Client: Which surface of the target does this minibinder cover?

The target, an archaeal metallopeptidase family protein: MDKEEMLLIINDTILNFKKDIDKPFVMFLHKERFSHYLDMMELKKHLEKTPCFVAEMKGGNIFYYCEEIINNLTKNFSSTEKELFIQGITLHELFHIKNKMHVFTGEEAIFSEKLVEKELKAFYPRQYAILDLVTLAK

The starting binder: MTEEEREIWEEVQSLAMEAIDIIEDSDEDPEEAFQKVEERLLEVLAAKDVDDLERRVEALRELLEEIEEEYGQ

Modelled complex:
């Protein structure tokens, strides 16, 4: 799946999310820049399992993706499963924005992740199942 | 978001994605040029009204032209 196909899925997912997201912008980065930005954001916890993150800036939201990480995590997936995965990682960030908890550390980050997991499982069980499958694969 | 704002936003998305593709596909992969694209995006996001937005989007178009000329194939 190329970046243009991913972008269509991402934009559709954002548009259909129940809470309007202010000025969403999508950026695809090479793996090295993506990794560097994760380090700068202090999101080191699950670098190899984090193919997407969001930065809020001046009333807008920038969604950062790494095409290489996404394709590596989904290399054995069907087209439908790849779509569900991209929806899932996008929804994960959308719930963090909705909850206003997308940049935390320590115990707050653990609580935030558990809340998002609960919401994903409840409202988007297909996407949640695919994300959970990737987490279990080693 | 209005339909006009959405159309402008789609253009911004396309311009930035093309610029980053050219930079990352170049032999140099220049960090300075990448940072300029990010700066233009931040300026677009911070636009106060439609006239300001159009001016900032034009600056992004000009940056893409410079990137295409210097790093394009």
């Amino acid at each position: 799946m190329d970046k243009e196909e991913m972008l269509l899925i991402i934009n559709d997912t954002i548009l259909n999310f129940k809470k309007d997201i202010d000025k969403p912008f999508v950026m695809f980065l090479h793996k090295e820049r993506f990794s560097h930005y994760l380090d700068m954001m202090e999101l080191k916890k699950h670098l190899e399992k984090t193919p997407c993150f969001v930065a809020e800036m001046k009333g807008g939201n920038i969604f950062y993706y790494c095409e290489e990480i996404i394709n590596n995590l989904t290399k054995n997936f069907s087209s439908t499963e790849k779509e569900l995965f991209i929806q899932g990682i996008t929804l994960h960030e959308l719930f963090h924005i909705k909850n206003k908890m997308h940049v935390f550390t320590g115990e707050e980050a653990i609580f935030s992740e558990k809340l998002v997991e609960k919401e994903l499982k409840a409202f988007y069980p297909r996407q949640y199942a695919i994300l959970d499958l990737v987490t279990l694969a080693k | 978001m209005t339909e006009e704002e959405r159309e402008i936003w789609e253009e911004v998305q396309s311009l930035a994605m093309e610029a980053i593709d050219i930079i990352e596909d170049s032999d140099e992969d220049p960090e300075e040029a990448f940072q300029k694209v990010e700066e233009r995006l931040l300026e677009v996001l911070a636009a106060k009204d439609v006239d300001d937005l159009e001016r900032r989007v034009e600056a992004l178009r000009e940056l893409l032209e410079e990137i295409e000329e210097e790093y394009g194939q």

Consultant: Its two helices lie across the target's strands around F25 and M27, reaching K3 and L7 on one flanking helix and R33 and Y37 on another. Every structure here, and every gain, loss or tie, is computed rather than measured.

Client: What does E24W/E38A do to the binder?

Consultant: Binder E24 touches target L29, hydrogen-bonds to the H30 backbone and forms a salt bridge with R33, while E38 bonds to Y37. The variant is predicted to be very harmful, with no reliable pose. Losing polar anchors at both sites may be why.

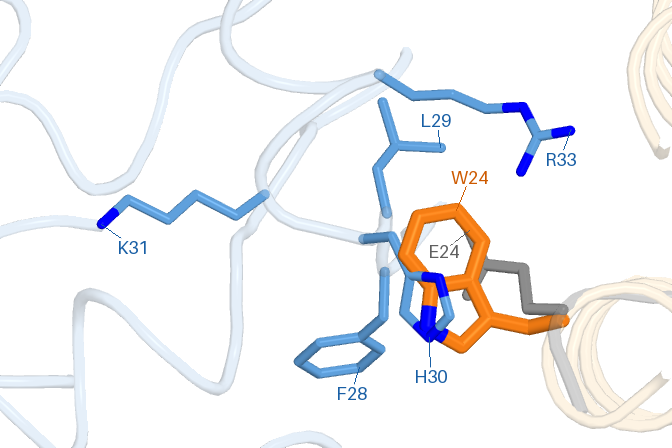
E24W overlaid on the parent's pose near target L29, H30 and R33, with the old side chain gray, the new orange and target residues blue. Each close-up shows one of several predicted models, with close polar atoms joined by dashes; only those that persist from model to model count as bonds in the text.

Client: And W9F, in the first helix?

Consultant: W9 rests against target K23 and P24, bonding to the P24 backbone. This swap is predicted to boost binding, so it enters the parent. F9 gives up that bond and lies against K23 and F25, suggesting that aromatic packing matters more here.

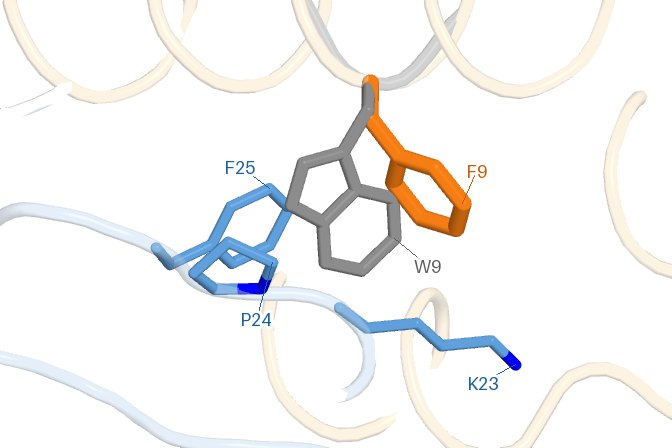
W9F with target K23, P24 and F25.

Client: What about F34L/L41M, in the second helix?

Consultant: F34 contacts target M27, L29, R33 and Y37; L41 covers F25 and M27. Predicted binding diminishes sharply, and no dependable pose emerges. Both swaps stay hydrophobic, so shape may be the problem, though I cannot say at which site.

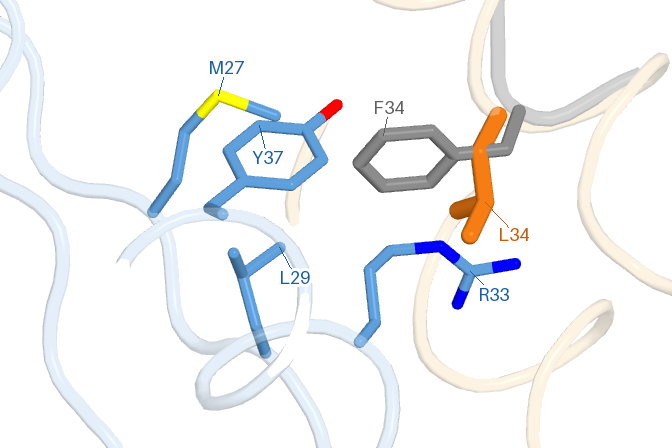
F34L overlaid on the parent's pose near target M27, L29, R33 and Y37.

Client: How about L41I?

Consultant: It alters that same leucine over target F25 and M27, and is predicted to be harmless but no help. Isoleucine, similarly sized and nonpolar, reaches both partners too. The parent keeps L41.

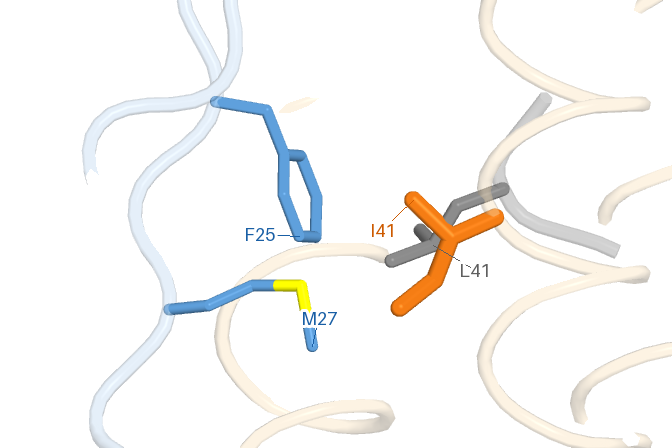
L41I with target F25 and M27.

Client: What happens with E24Q/F34E?

Consultant: E24 holds the target's H30 backbone and R33, and F34 sits among M27, L29, R33 and Y37. Together the swaps are predicted to be helpful, and both carry forward. Q24 bonds to K3 and the F28 backbone, while E34 touches L29 and bonds to H30's backbone and side chain. Binder D29 loses its salt bridge with R33, but I20 gains contact with F28. The pair probably satisfies more of the target's exposed polar groups.

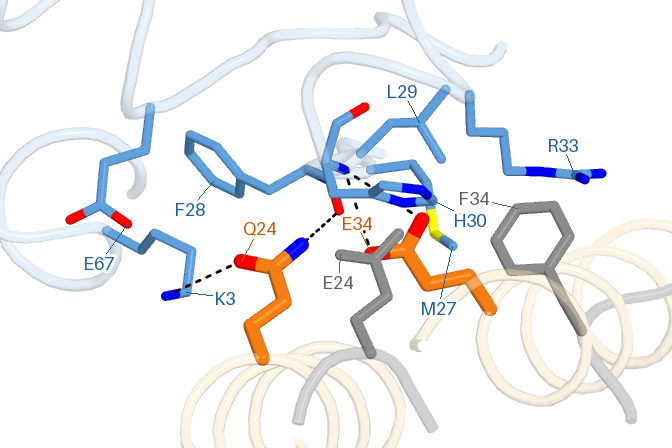
E24Q/F34E with target K3, F28, L29 and H30.

Client: And Q24N/E34S?

Consultant: These residues make the bonds just described, to target K3, F28 and H30. The combination is predicted to be severely harmful, leaving the pose unresolved. Both replacements are polar but shorter, and one or both may fail to reach.

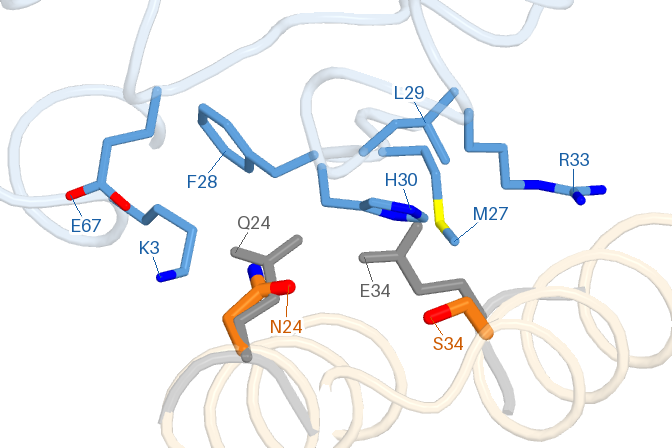
Q24N/E34S overlaid on the parent's pose near target K3, F28 and H30.

Client: What does E28L/E31D do?

Consultant: E28, in the binder's loop, has no consistent partner; E31 touches target H30 and R33, pairing with the latter's charge. A boost in binding is predicted, and this becomes the parent. L28 still lacks a partner, and the shorter D31 keeps the H30 contact and the salt bridge. The contacts leave the gain unexplained.

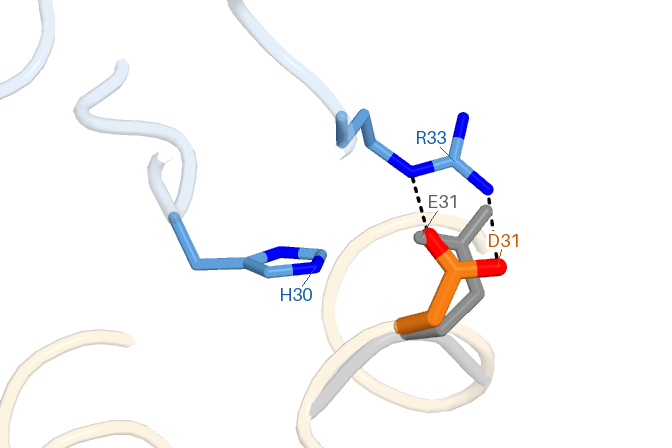
E31D with target H30 and R33.

Client: How does M17Q/E38P fare?

Consultant: M17 nestles among target K3, L7 and F28. E38 lies against M27 and bonds to Y37 and Y64. The variant is predicted to diminish binding greatly. The binder shifts, Q17 retains only F28 of those partners, adding a backbone bond, and P38 merely grazes M27, I62 and Y64. Proline cannot bond to the tyrosines and may distort the helix.

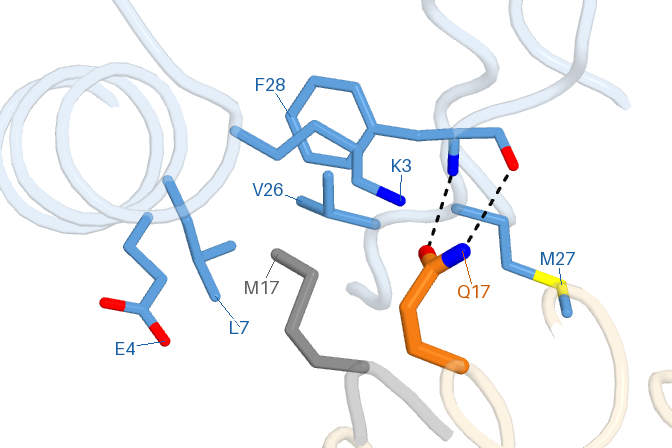
M17Q with target K3, L7 and F28.

Client: And I20L/A46E?

Consultant: I20 leans on target K3 and F28, whereas A46 has no regular contact. The pair is predicted to be very harmful. L20 meets M27 instead, E46 finds no partner, and binder L45 loses M57. Altered packing could contribute, but the swaps' effects are not separated.

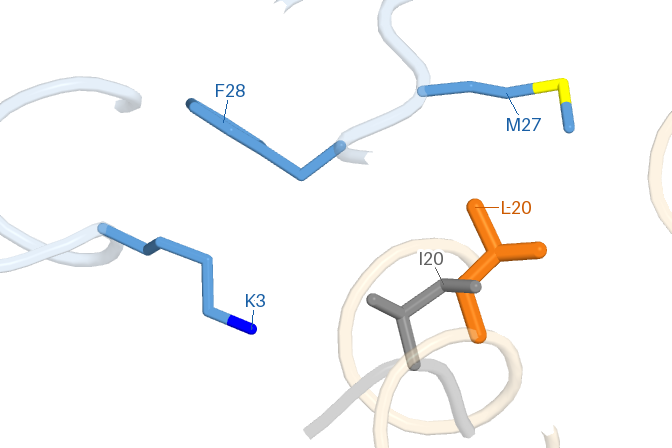
I20L with target K3, M27 and F28.

Client: What if M17Q is paired with A46E?

Consultant: M17 touches target K3, L7 and F28, and A46 nothing consistently. Here the prediction is a clear drop in binding. In a shifted pose, Q17 contacts M27 and bonds to the F28 backbone, E46 brushes K58, and binder I20 leaves K3 and F28. The new bond may not repay the lost packing.

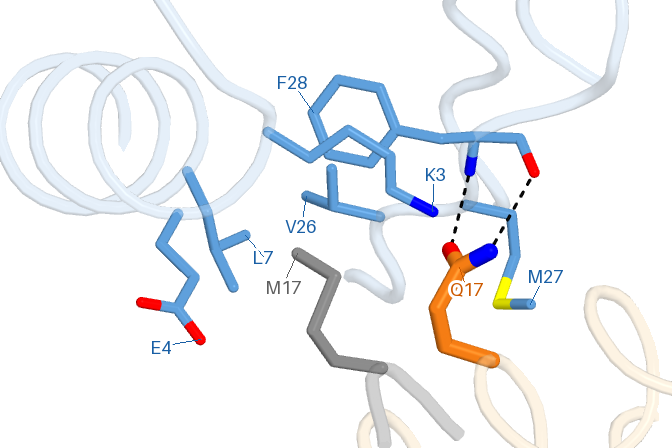
M17Q with target K3, L7, M27 and F28.

Client: What about Q13L/Q24S?

Consultant: Q13 touches target L7 and bonds to the V26 backbone; Q24 bonds to K3 and the F28 backbone. Changing both is predicted to be highly harmful, and no credible pose results. Leucine's side chain cannot hydrogen-bond, and serine is probably too short to span the gap.

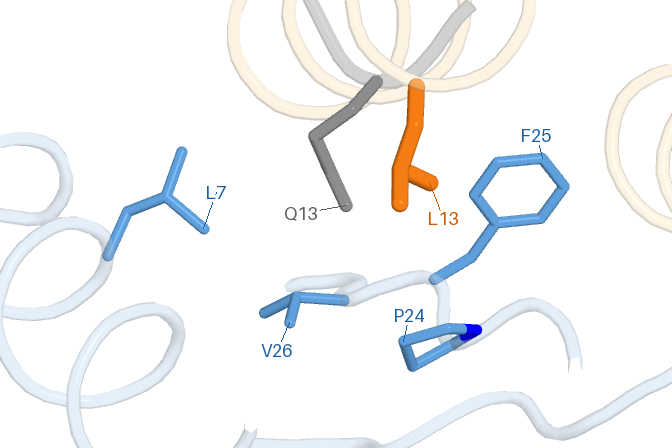
Q13L overlaid on the parent's pose near target L7 and V26.

Client: And E38P/A46E?

Consultant: E38 engages target M27, Y37 and Y64, while A46 has no steady partner. Binding is predicted to diminish steeply. The binder moves, putting P38 against F25 and M57 and pulling F9 off K23 and F25. E46 gains a salt bridge with K23, apparently too little to compensate.

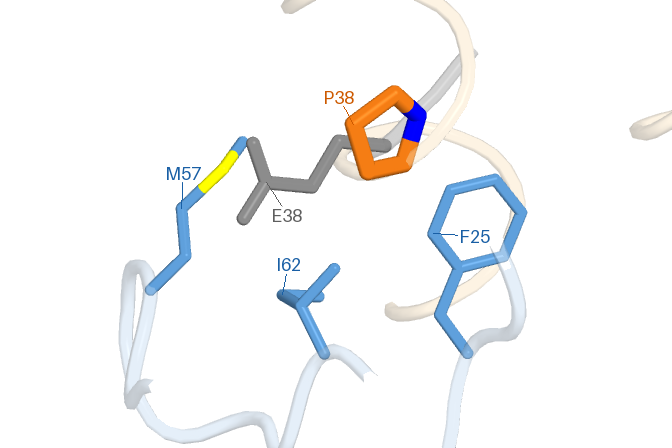
E38P near target F25, M57 and I62, with the parent overlaid on the variant's pose.

Client: What comes of M17Q/I23L?

Consultant: M17 covers target K3, L7 and F28; I23 has no lasting contact. This variant is predicted to be very harmful. L23 stays unengaged, Q17 again bonds to the F28 backbone, and binder I20 and Q24 both lose K3. Methionine's nonpolar reach may help seat this helix, though M17Q never appears alone.

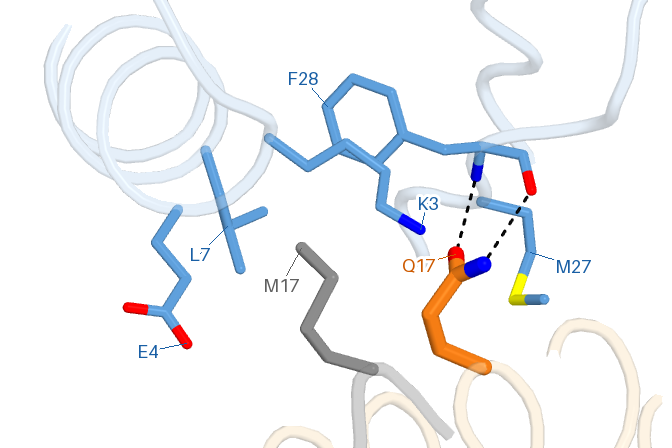
M17Q with target K3, L7, M27 and F28.

Client: And A46E by itself?

Consultant: A46 makes no consistent contact with the target. The swap is predicted to diminish binding greatly. E46 only skims K58, while binder I20 loses F28 and E34 loses L29. The contacts do not explain so large an effect, but this swap alone could account for the losses in the pairs containing it.

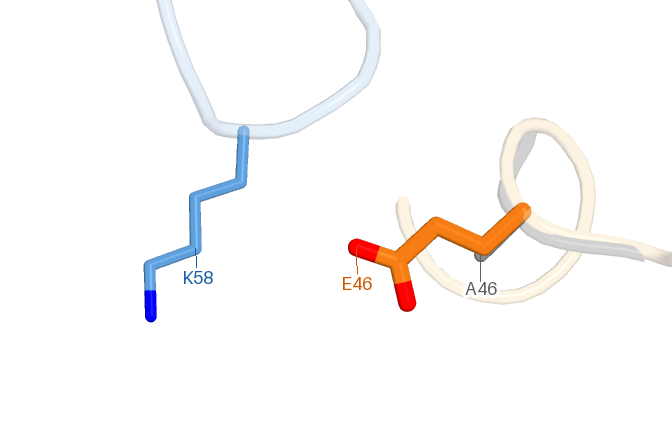
A46E near target K58, with the parent overlaid on the variant's pose.

Client: How about E3P/E38P?

Consultant: Binder E3 has no regular partner, and E38 bonds to target Y37 and Y64. The predicted effect is strongly harmful. P3 remains unengaged, P38 touches M27 and I62, and the binder shifts toward L15 as F9 leaves K23 and F25. Missing tyrosine bonds or helix strain could be responsible.

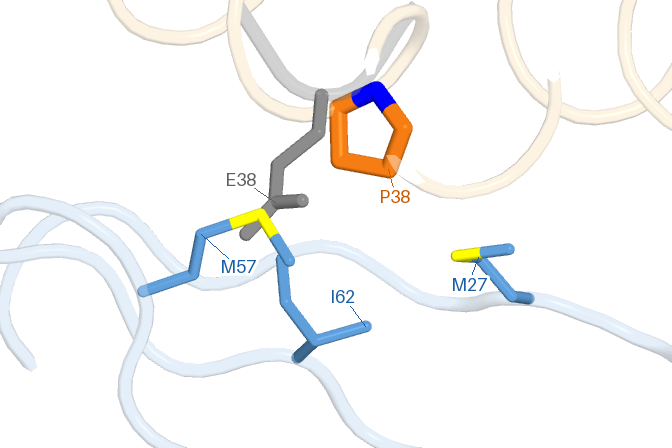
E38P near target M27, M57 and I62, with the parent overlaid on the variant's pose.

Client: And E38P/V44A?

Consultant: E38 holds those two tyrosines, and V44 rests on target F25. These swaps are predicted to be very harmful, with no trustworthy pose. Alanine probably covers F25 less well, adding to any cost of the proline.

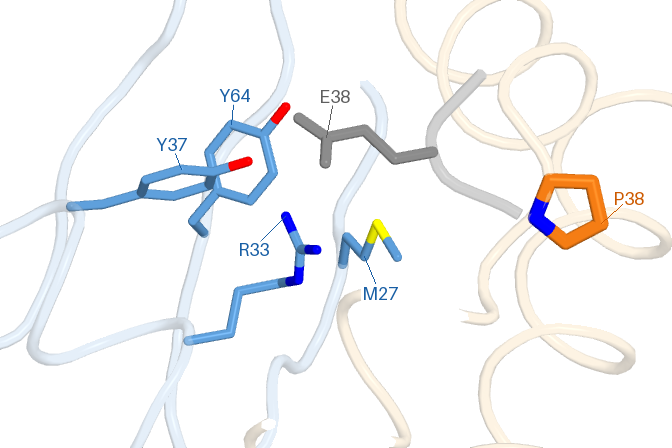
E38P overlaid on the parent's pose near target M27, Y37 and Y64.

Client: Which design is best overall?

Consultant: The one carrying W9F/E24Q/E28L/E31D/F34E, with a confidently modelled interface and far better predicted binding than the start.

Its sequence: MTEEEREIFEEVQSLAMEAIDIIQDSDLDPDEAEQKVEERLLEVLAAKDVDDLERRVEALRELLEEIEEEYGQ

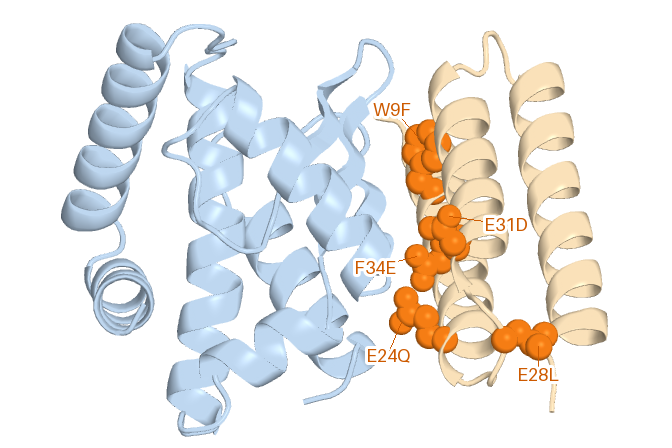
The whole final complex, with the target pale blue, the binder pale orange and side chains that differ from the start as orange spheres.

Client: So what does this target want from a binder?

Consultant: The predictions favor nonpolar cover for target F25, M27 and their neighbors, supplied by binder F9, V12, V37, V44, L45 and leucine or isoleucine at 41. Binder M17 and I20 add packing against K3 and F28.

Around that core they favor polar side chains with enough reach: binder Q13 and Q24 for the V26 and F28 backbone, E34 for H30, and E38 for Y37 and Y64. The acidic D31 pairs with R33.

They disfavor glutamate at binder position 46. Proline at 38, glutamine at 17 and shorter residues at 24 also look worth avoiding, though that evidence comes only from paired swaps.